# Shaping a minibinder against a DsrE family protein

A single arginine, set in a loop, supplies the only positive charge at this site on the target, a DsrE family protein from Pseudomonadota. Nearby lies a helix rich in alanine. The binder is an 87-residue miniprotein that faces the site with several β-strands and a loop.

Target sequence: MGTAKTLVVLGRHDHTEAMRVAAGLTIFGHAVRLILMGGPVADTPENAVQAESLELADVEPETTVPDQGLPYLDTAALAAALATAEAVISL

Starting binder: SKERKKLIKKLIEKLKEKKKNASEDEEEFSVSVEGENGEKLVAQLKGGKLVIVLGDDDIFVLPAKKSIKENYEEMLKILYKALEEEN

Every structure here is a model, and every verdict on binding is a prediction, not a measurement. Each candidate makes one substitution in the current lead, the best design so far, and is compared with it. The starting binder is the first lead.

## Candidate 1: K49→F

Q: Binder K49, on the third strand, lies against target A83 and hydrogen-bonds to the backbone of A85. What happens with phenylalanine here?

A: The candidate is predicted to bind more weakly. The model cannot place it reliably on the target. Phenylalanine has no side-chain donor, so losing the hydrogen bond is a plausible cause.

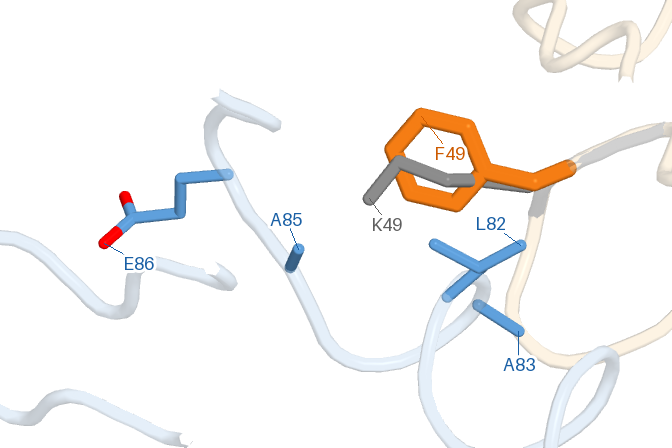
K49→F is overlaid on the earlier complex near target L82, A83, A85 and E86, with the old side chain gray, the new one orange and target residues blue. Throughout, dashed lines are the polar contacts of just the one model drawn; the description keeps to bonds found in a majority of the models.

## Candidate 2: K40→E

Q: On the second strand, binder K40 touches target T75 and hydrogen-bonds to it through its own backbone. What does reversing the charge do?

A: Predicted binding is about the same, and the lead stays. E40 still touches T75, though without the backbone bond, and brings its negative charge close to target D74. The contacts do not explain why this costs so little.

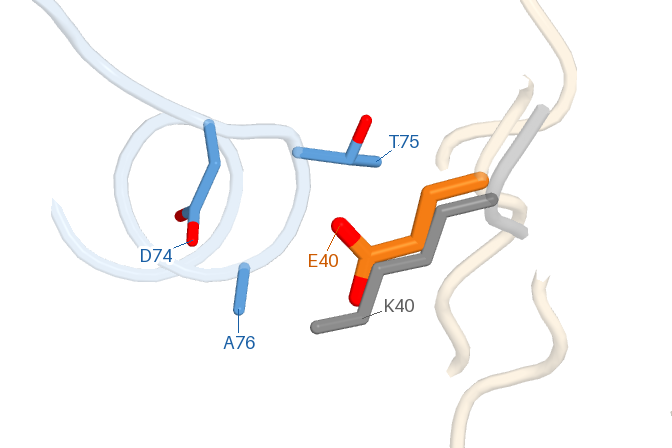
K40→E is shown with target D74, T75 and A76.

## Candidate 3: K40→L

Q: How does leucine fare in place of binder K40, with its contact and backbone bond to target T75?

A: This version is predicted to bind more weakly, and no dependable arrangement of the complex emerges. Since glutamate is tolerated, the position may prefer a polar side chain to a greasy one.

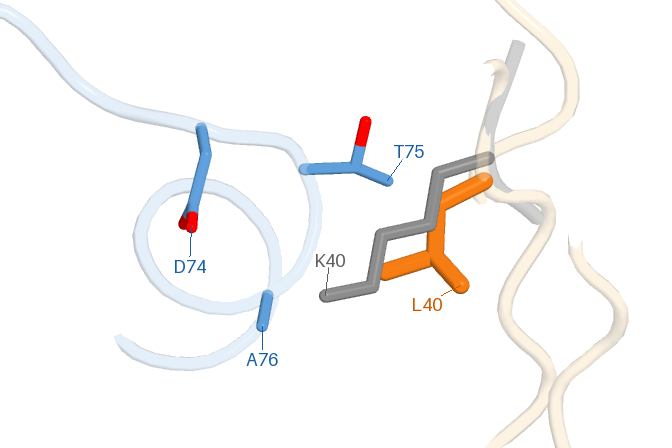
K40→L appears beside target D74, T75 and A76.

## Candidate 4: K49→V

Q: Binder K49 reaches target A83 and the backbone of A85. What if it becomes valine, a residue well suited to strands?

A: Weaker binding is predicted, with the binder's placement uncertain. Valine is far smaller than phenylalanine but equally unable to donate a side-chain hydrogen bond, which points toward the missing amine as the problem.

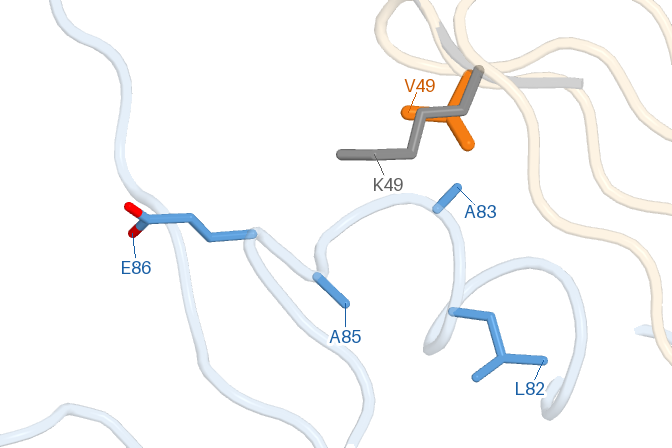
K49→V is drawn with target L82, A83, A85 and E86.

## Candidate 5: D57→Y

Q: Binder D57, in a loop, forms a salt bridge with the site's arginine, target R12. What follows when tyrosine replaces it?

A: The prediction is essentially unchanged, so the lead keeps D57. Y57 lies against target R12, H13 and G38, and its backbone hydrogen-bonds to R12. Elsewhere, binder Q44 loses its bond to the backbone of target A79. The new contacts may roughly offset the losses.

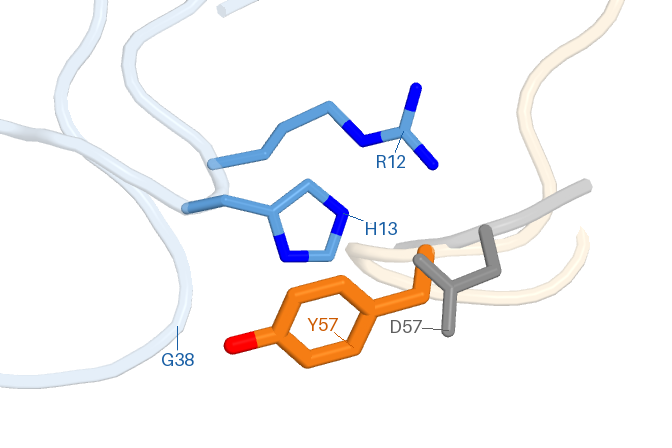
D57→Y is shown among target R12, H13 and G38.

## Candidate 6: V53→P

Q: Binder V53, on the third strand, rests on T75 and A79 of the target helix. What is the effect of proline?

A: The candidate is expected to bind more weakly, and the model finds no convincing fit. Proline lacks the backbone NH used in strand pairing, so it probably distorts the sheet that faces the helix.

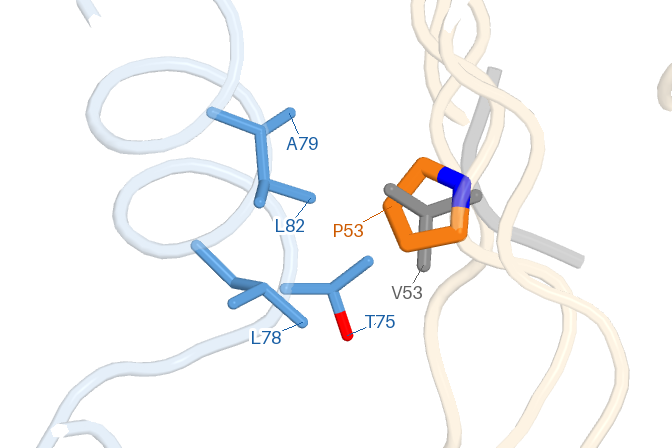
V53→P is drawn with target T75, L78, A79 and L82.

## Candidate 7: V51→I

Q: Binder V51, also on the third strand, sits against target A79, L82 and A83. What difference does isoleucine's extra carbon make?

A: The candidate is predicted to bind more tightly and becomes the current lead. I51 meets the same residues, probably filling the space beside them better while keeping the β-branched shape that strands favor.

Other contacts shift too. Binder K49 trades its nonpolar contact with target A83 for a hydrogen bond to that residue's backbone. Binder D56 now touches target G38 and hydrogen-bonds to T64, while binder D57 loses its salt bridge with R12.

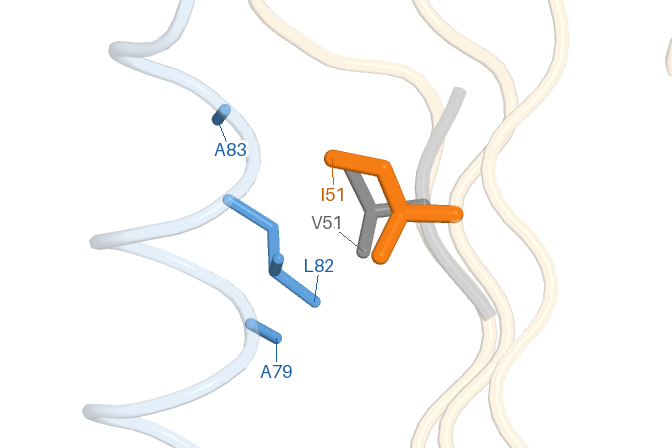
V51→I is shown against target A79, L82 and A83.

## Candidate 8: G47→A

Q: Binder G47, in the turn between the second and third strands, only grazes target A83. What does adding a methyl group do?

A: Predicted binding holds level, and G47 stays. A47 is just as marginal a neighbor of A83, so the methyl seems to add little. Binder V42 loses contact with target A79, at no evident cost.

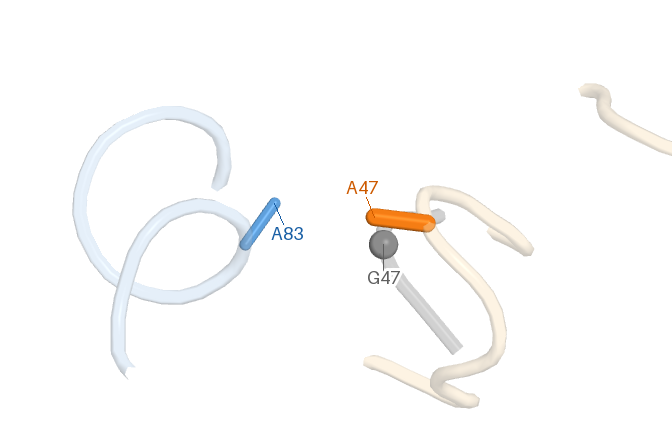
G47→A appears next to target A83.

## Candidate 9: V42→H

Q: In the current lead, binder V42 on the second strand touches target T75 and A79. How does histidine compare?

A: It is predicted to bind more weakly. H42 contacts target A76 and A79 but not T75. Binder K40 also loses its backbone bond to T75, and binder D56 its contact with target G38. The ring may be too bulky to let the strand sit close to the helix.

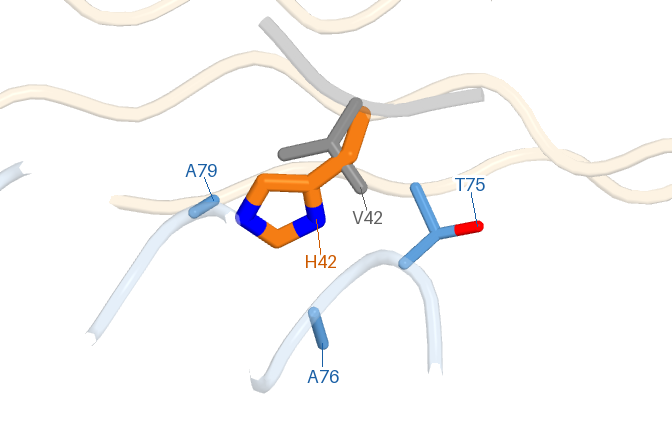
V42→H is drawn with target T75, A76 and A79.

## Candidate 10: D56→I

Q: Binder loop residue D56 nestles against target M37 and G38. It hydrogen-bonds to T64 and to the backbone of G38, while its own backbone bonds to R12. What happens with isoleucine?

A: The model predicts weaker binding. I56 retains only the contact with M37. A hydrocarbon side chain cannot replace the carboxylate as a hydrogen-bond acceptor, which likely loosens the loop's hold.

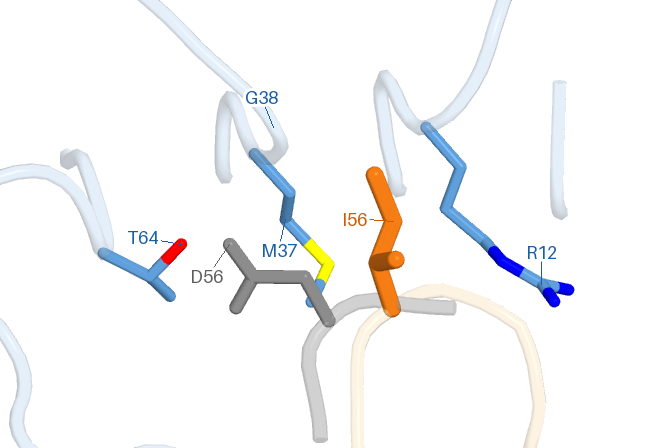
D56→I is shown among target R12, M37, G38 and T64.

## Candidate 11: K49→V

Q: With I51 in place, binder K49 hydrogen-bonds to the backbones of target A83 and A85. How does valine fare in this setting?

A: The candidate is predicted to bind far more weakly, and its position on the target is unresolved. Lysine's amine probably anchors the binder to carbonyls exposed at the end of the helix, something valine cannot do.

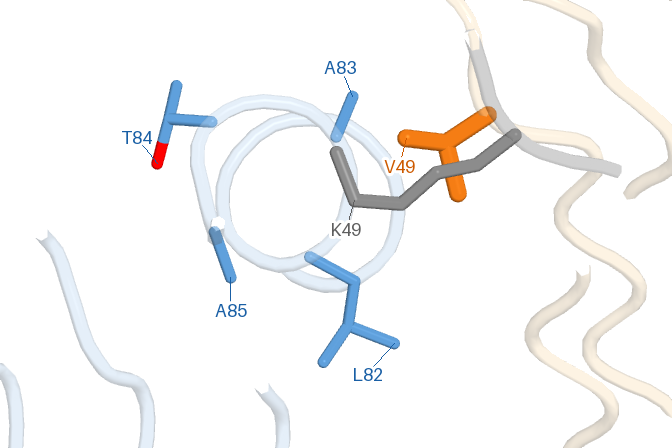
K49→V is drawn with target L82, A83, T84 and A85.

## Candidate 12: Q44→M

Q: Binder Q44, on the second strand, touches target A79 and hydrogen-bonds to its backbone. What comes of swapping it for methionine?

A: Tighter binding is predicted, and M44 joins I51 in the current lead. The hydrogen bond is gone, but M44 lies across target A79 and A80, and binder V42 gains contact with A76. A flexible nonpolar chain seems to suit these alanine methyl groups better than an amide does.

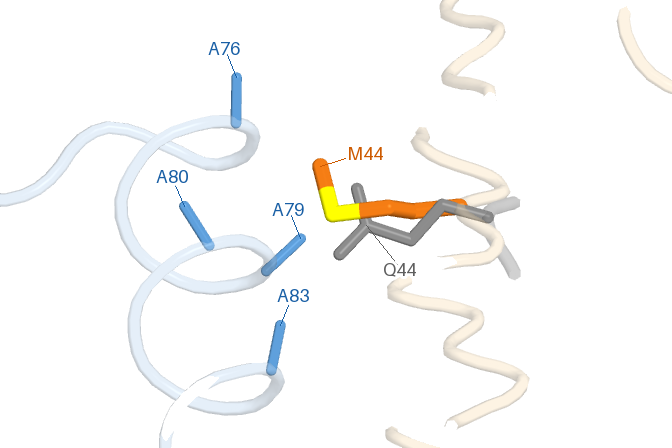
Q44→M is shown with target A76, A79, A80 and A83.

## Candidate 13: M44→Y

Q: Binder M44 covers target A79 and A80. What does tyrosine do on the same patch?

A: This candidate is predicted to bind far more weakly. Y44 touches the same alanines, so the contacts alone do not explain the drop. Perhaps a broad, rigid ring cannot settle against the helix as a slender chain can.

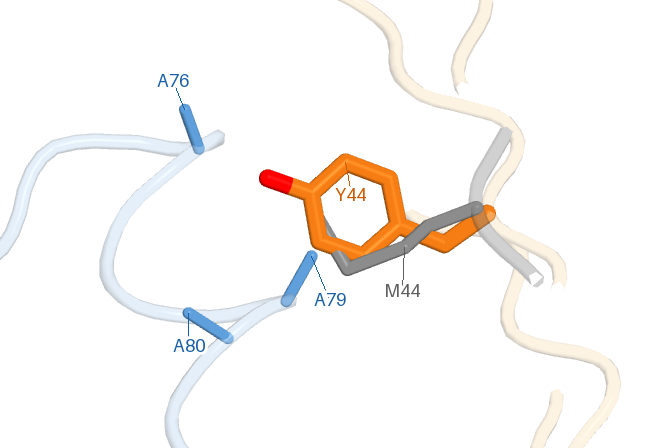
M44→Y appears beside target A76, A79 and A80.

## Candidate 14: G47→F

Q: Binder G47 makes only glancing contact with target A83. What if the turn carries phenylalanine?

A: The candidate is expected to bind more weakly, even though F47 lies against target A83 and T84. Because alanine is tolerated, the ring's bulk is a likelier cause than the loss of glycine itself.

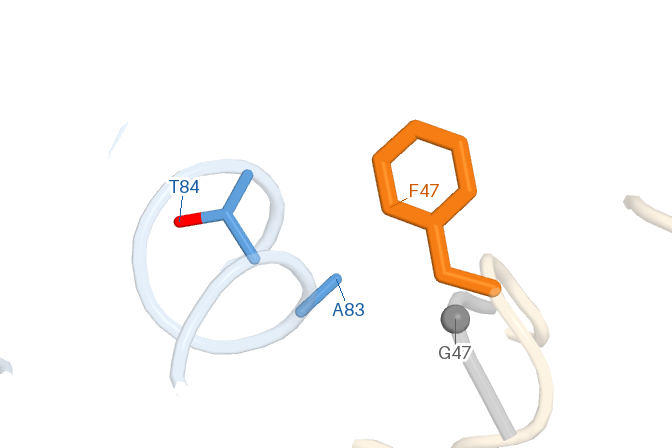
G47→F is drawn with target A83 and T84.

## Candidate 15: V42→T

Q: Binder V42 now rests on target T75, A76 and A79. What changes with threonine, which has a hydroxyl in place of one methyl?

A: The candidate is predicted to bind more tightly and takes over as the current lead, keeping M44 and I51. T42 touches T75 and A76, and hydrogen-bonds to T75 and the backbone of A76. Binder K40 shifts its side-chain contact from T75 to target D74. Unlike histidine, threonine adds polarity within valine's compact shape, which probably suits the start of the helix.

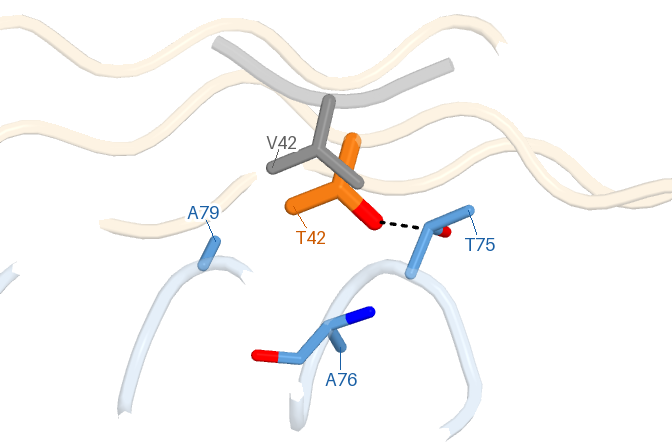
V42→T is shown against target T75, A76 and A79.

## Candidate 16: K49→A

Q: Binder K49 still hydrogen-bonds to the backbones of target A83 and A85. What is the result of trimming it to alanine?

A: Much weaker binding is predicted, with no trustworthy placement of the binder. Large, medium and small nonpolar replacements all fare poorly, suggesting that lysine's reach and amine are what matter.

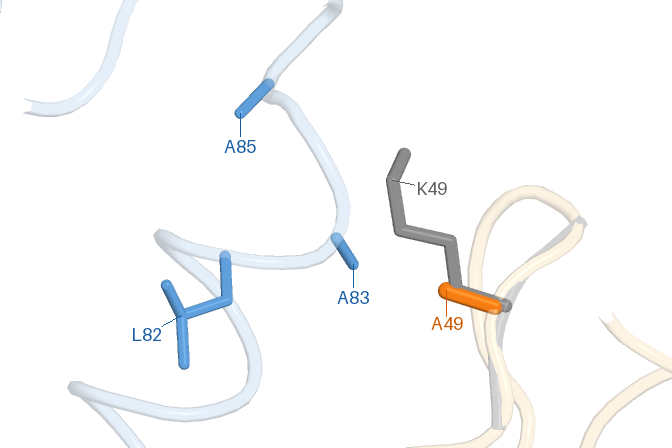
K49→A is overlaid on the earlier complex near target L82, A83 and A85.

## Candidate 17: K40→M

Q: Binder K40 now lies along target D74 in a salt bridge, and its backbone bonds to T75. How does methionine, similarly long but uncharged, compare?

A: It is predicted to bind more weakly, so K40 stays. M40 touches D74 and T75 and keeps the backbone bond, but not the salt bridge. That loss may contribute, although glutamate is tolerated in the starting binder. A preference for a polar side chain here fits glutamate, leucine and methionine alike.

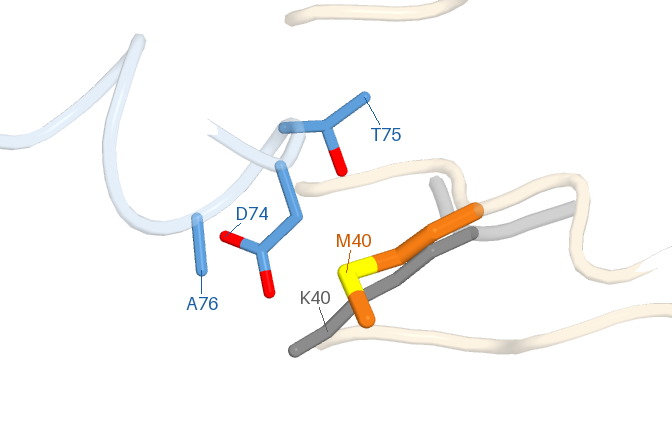
K40→M is drawn with target D74, T75 and A76.

## The resulting design

The best design overall is candidate 15, which carries V51→I, Q44→M and V42→T. It is predicted to bind far more tightly than the starting binder, and its interface is modeled with confidence.

Final binder: SKERKKLIKKLIEKLKEKKKNASEDEEEFSVSVEGENGEKLTAMLKGGKLIIVLGDDDIFVLPAKKSIKENYEEMLKILYKALEEEN

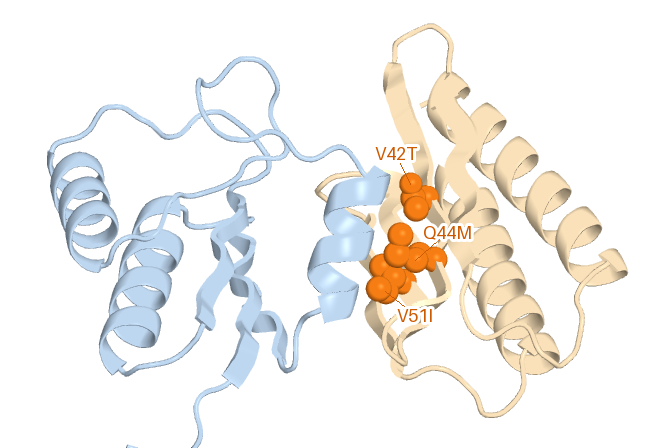
The whole final complex shows the target in pale blue and the binder in pale orange, with orange spheres marking side chains that differ from the start.

## What this target wants from a binder

The predictions favor a sheet laid along the target helix from T75 to A83, with moderately sized nonpolar side chains over its middle. Binder I51 covers target A79, L82 and A83, and flexible binder M44 covers A79 and A80. Binder V53 adds contact with target T75, L78 and A79, while binder V61 meets target L82, I59 meets M37 and K46 meets A83.

Around that center, the predictions favor polar anchors. At the start of the helix, compact binder T42 bonds to target T75 and A76, and binder K40 pairs with target D74. At the far end, binder K49 reaches the backbones of target A83 and A85. Binder D56 fastens its loop to target R12, G38 and T64. The salt bridge from binder D57 to R12 appears dispensable.

The substitutions to avoid, by these predictions, are nonpolar residues at binder positions 40, 49 and 56, bulky rings at 42, 44 and 47, and proline in the strand at 53.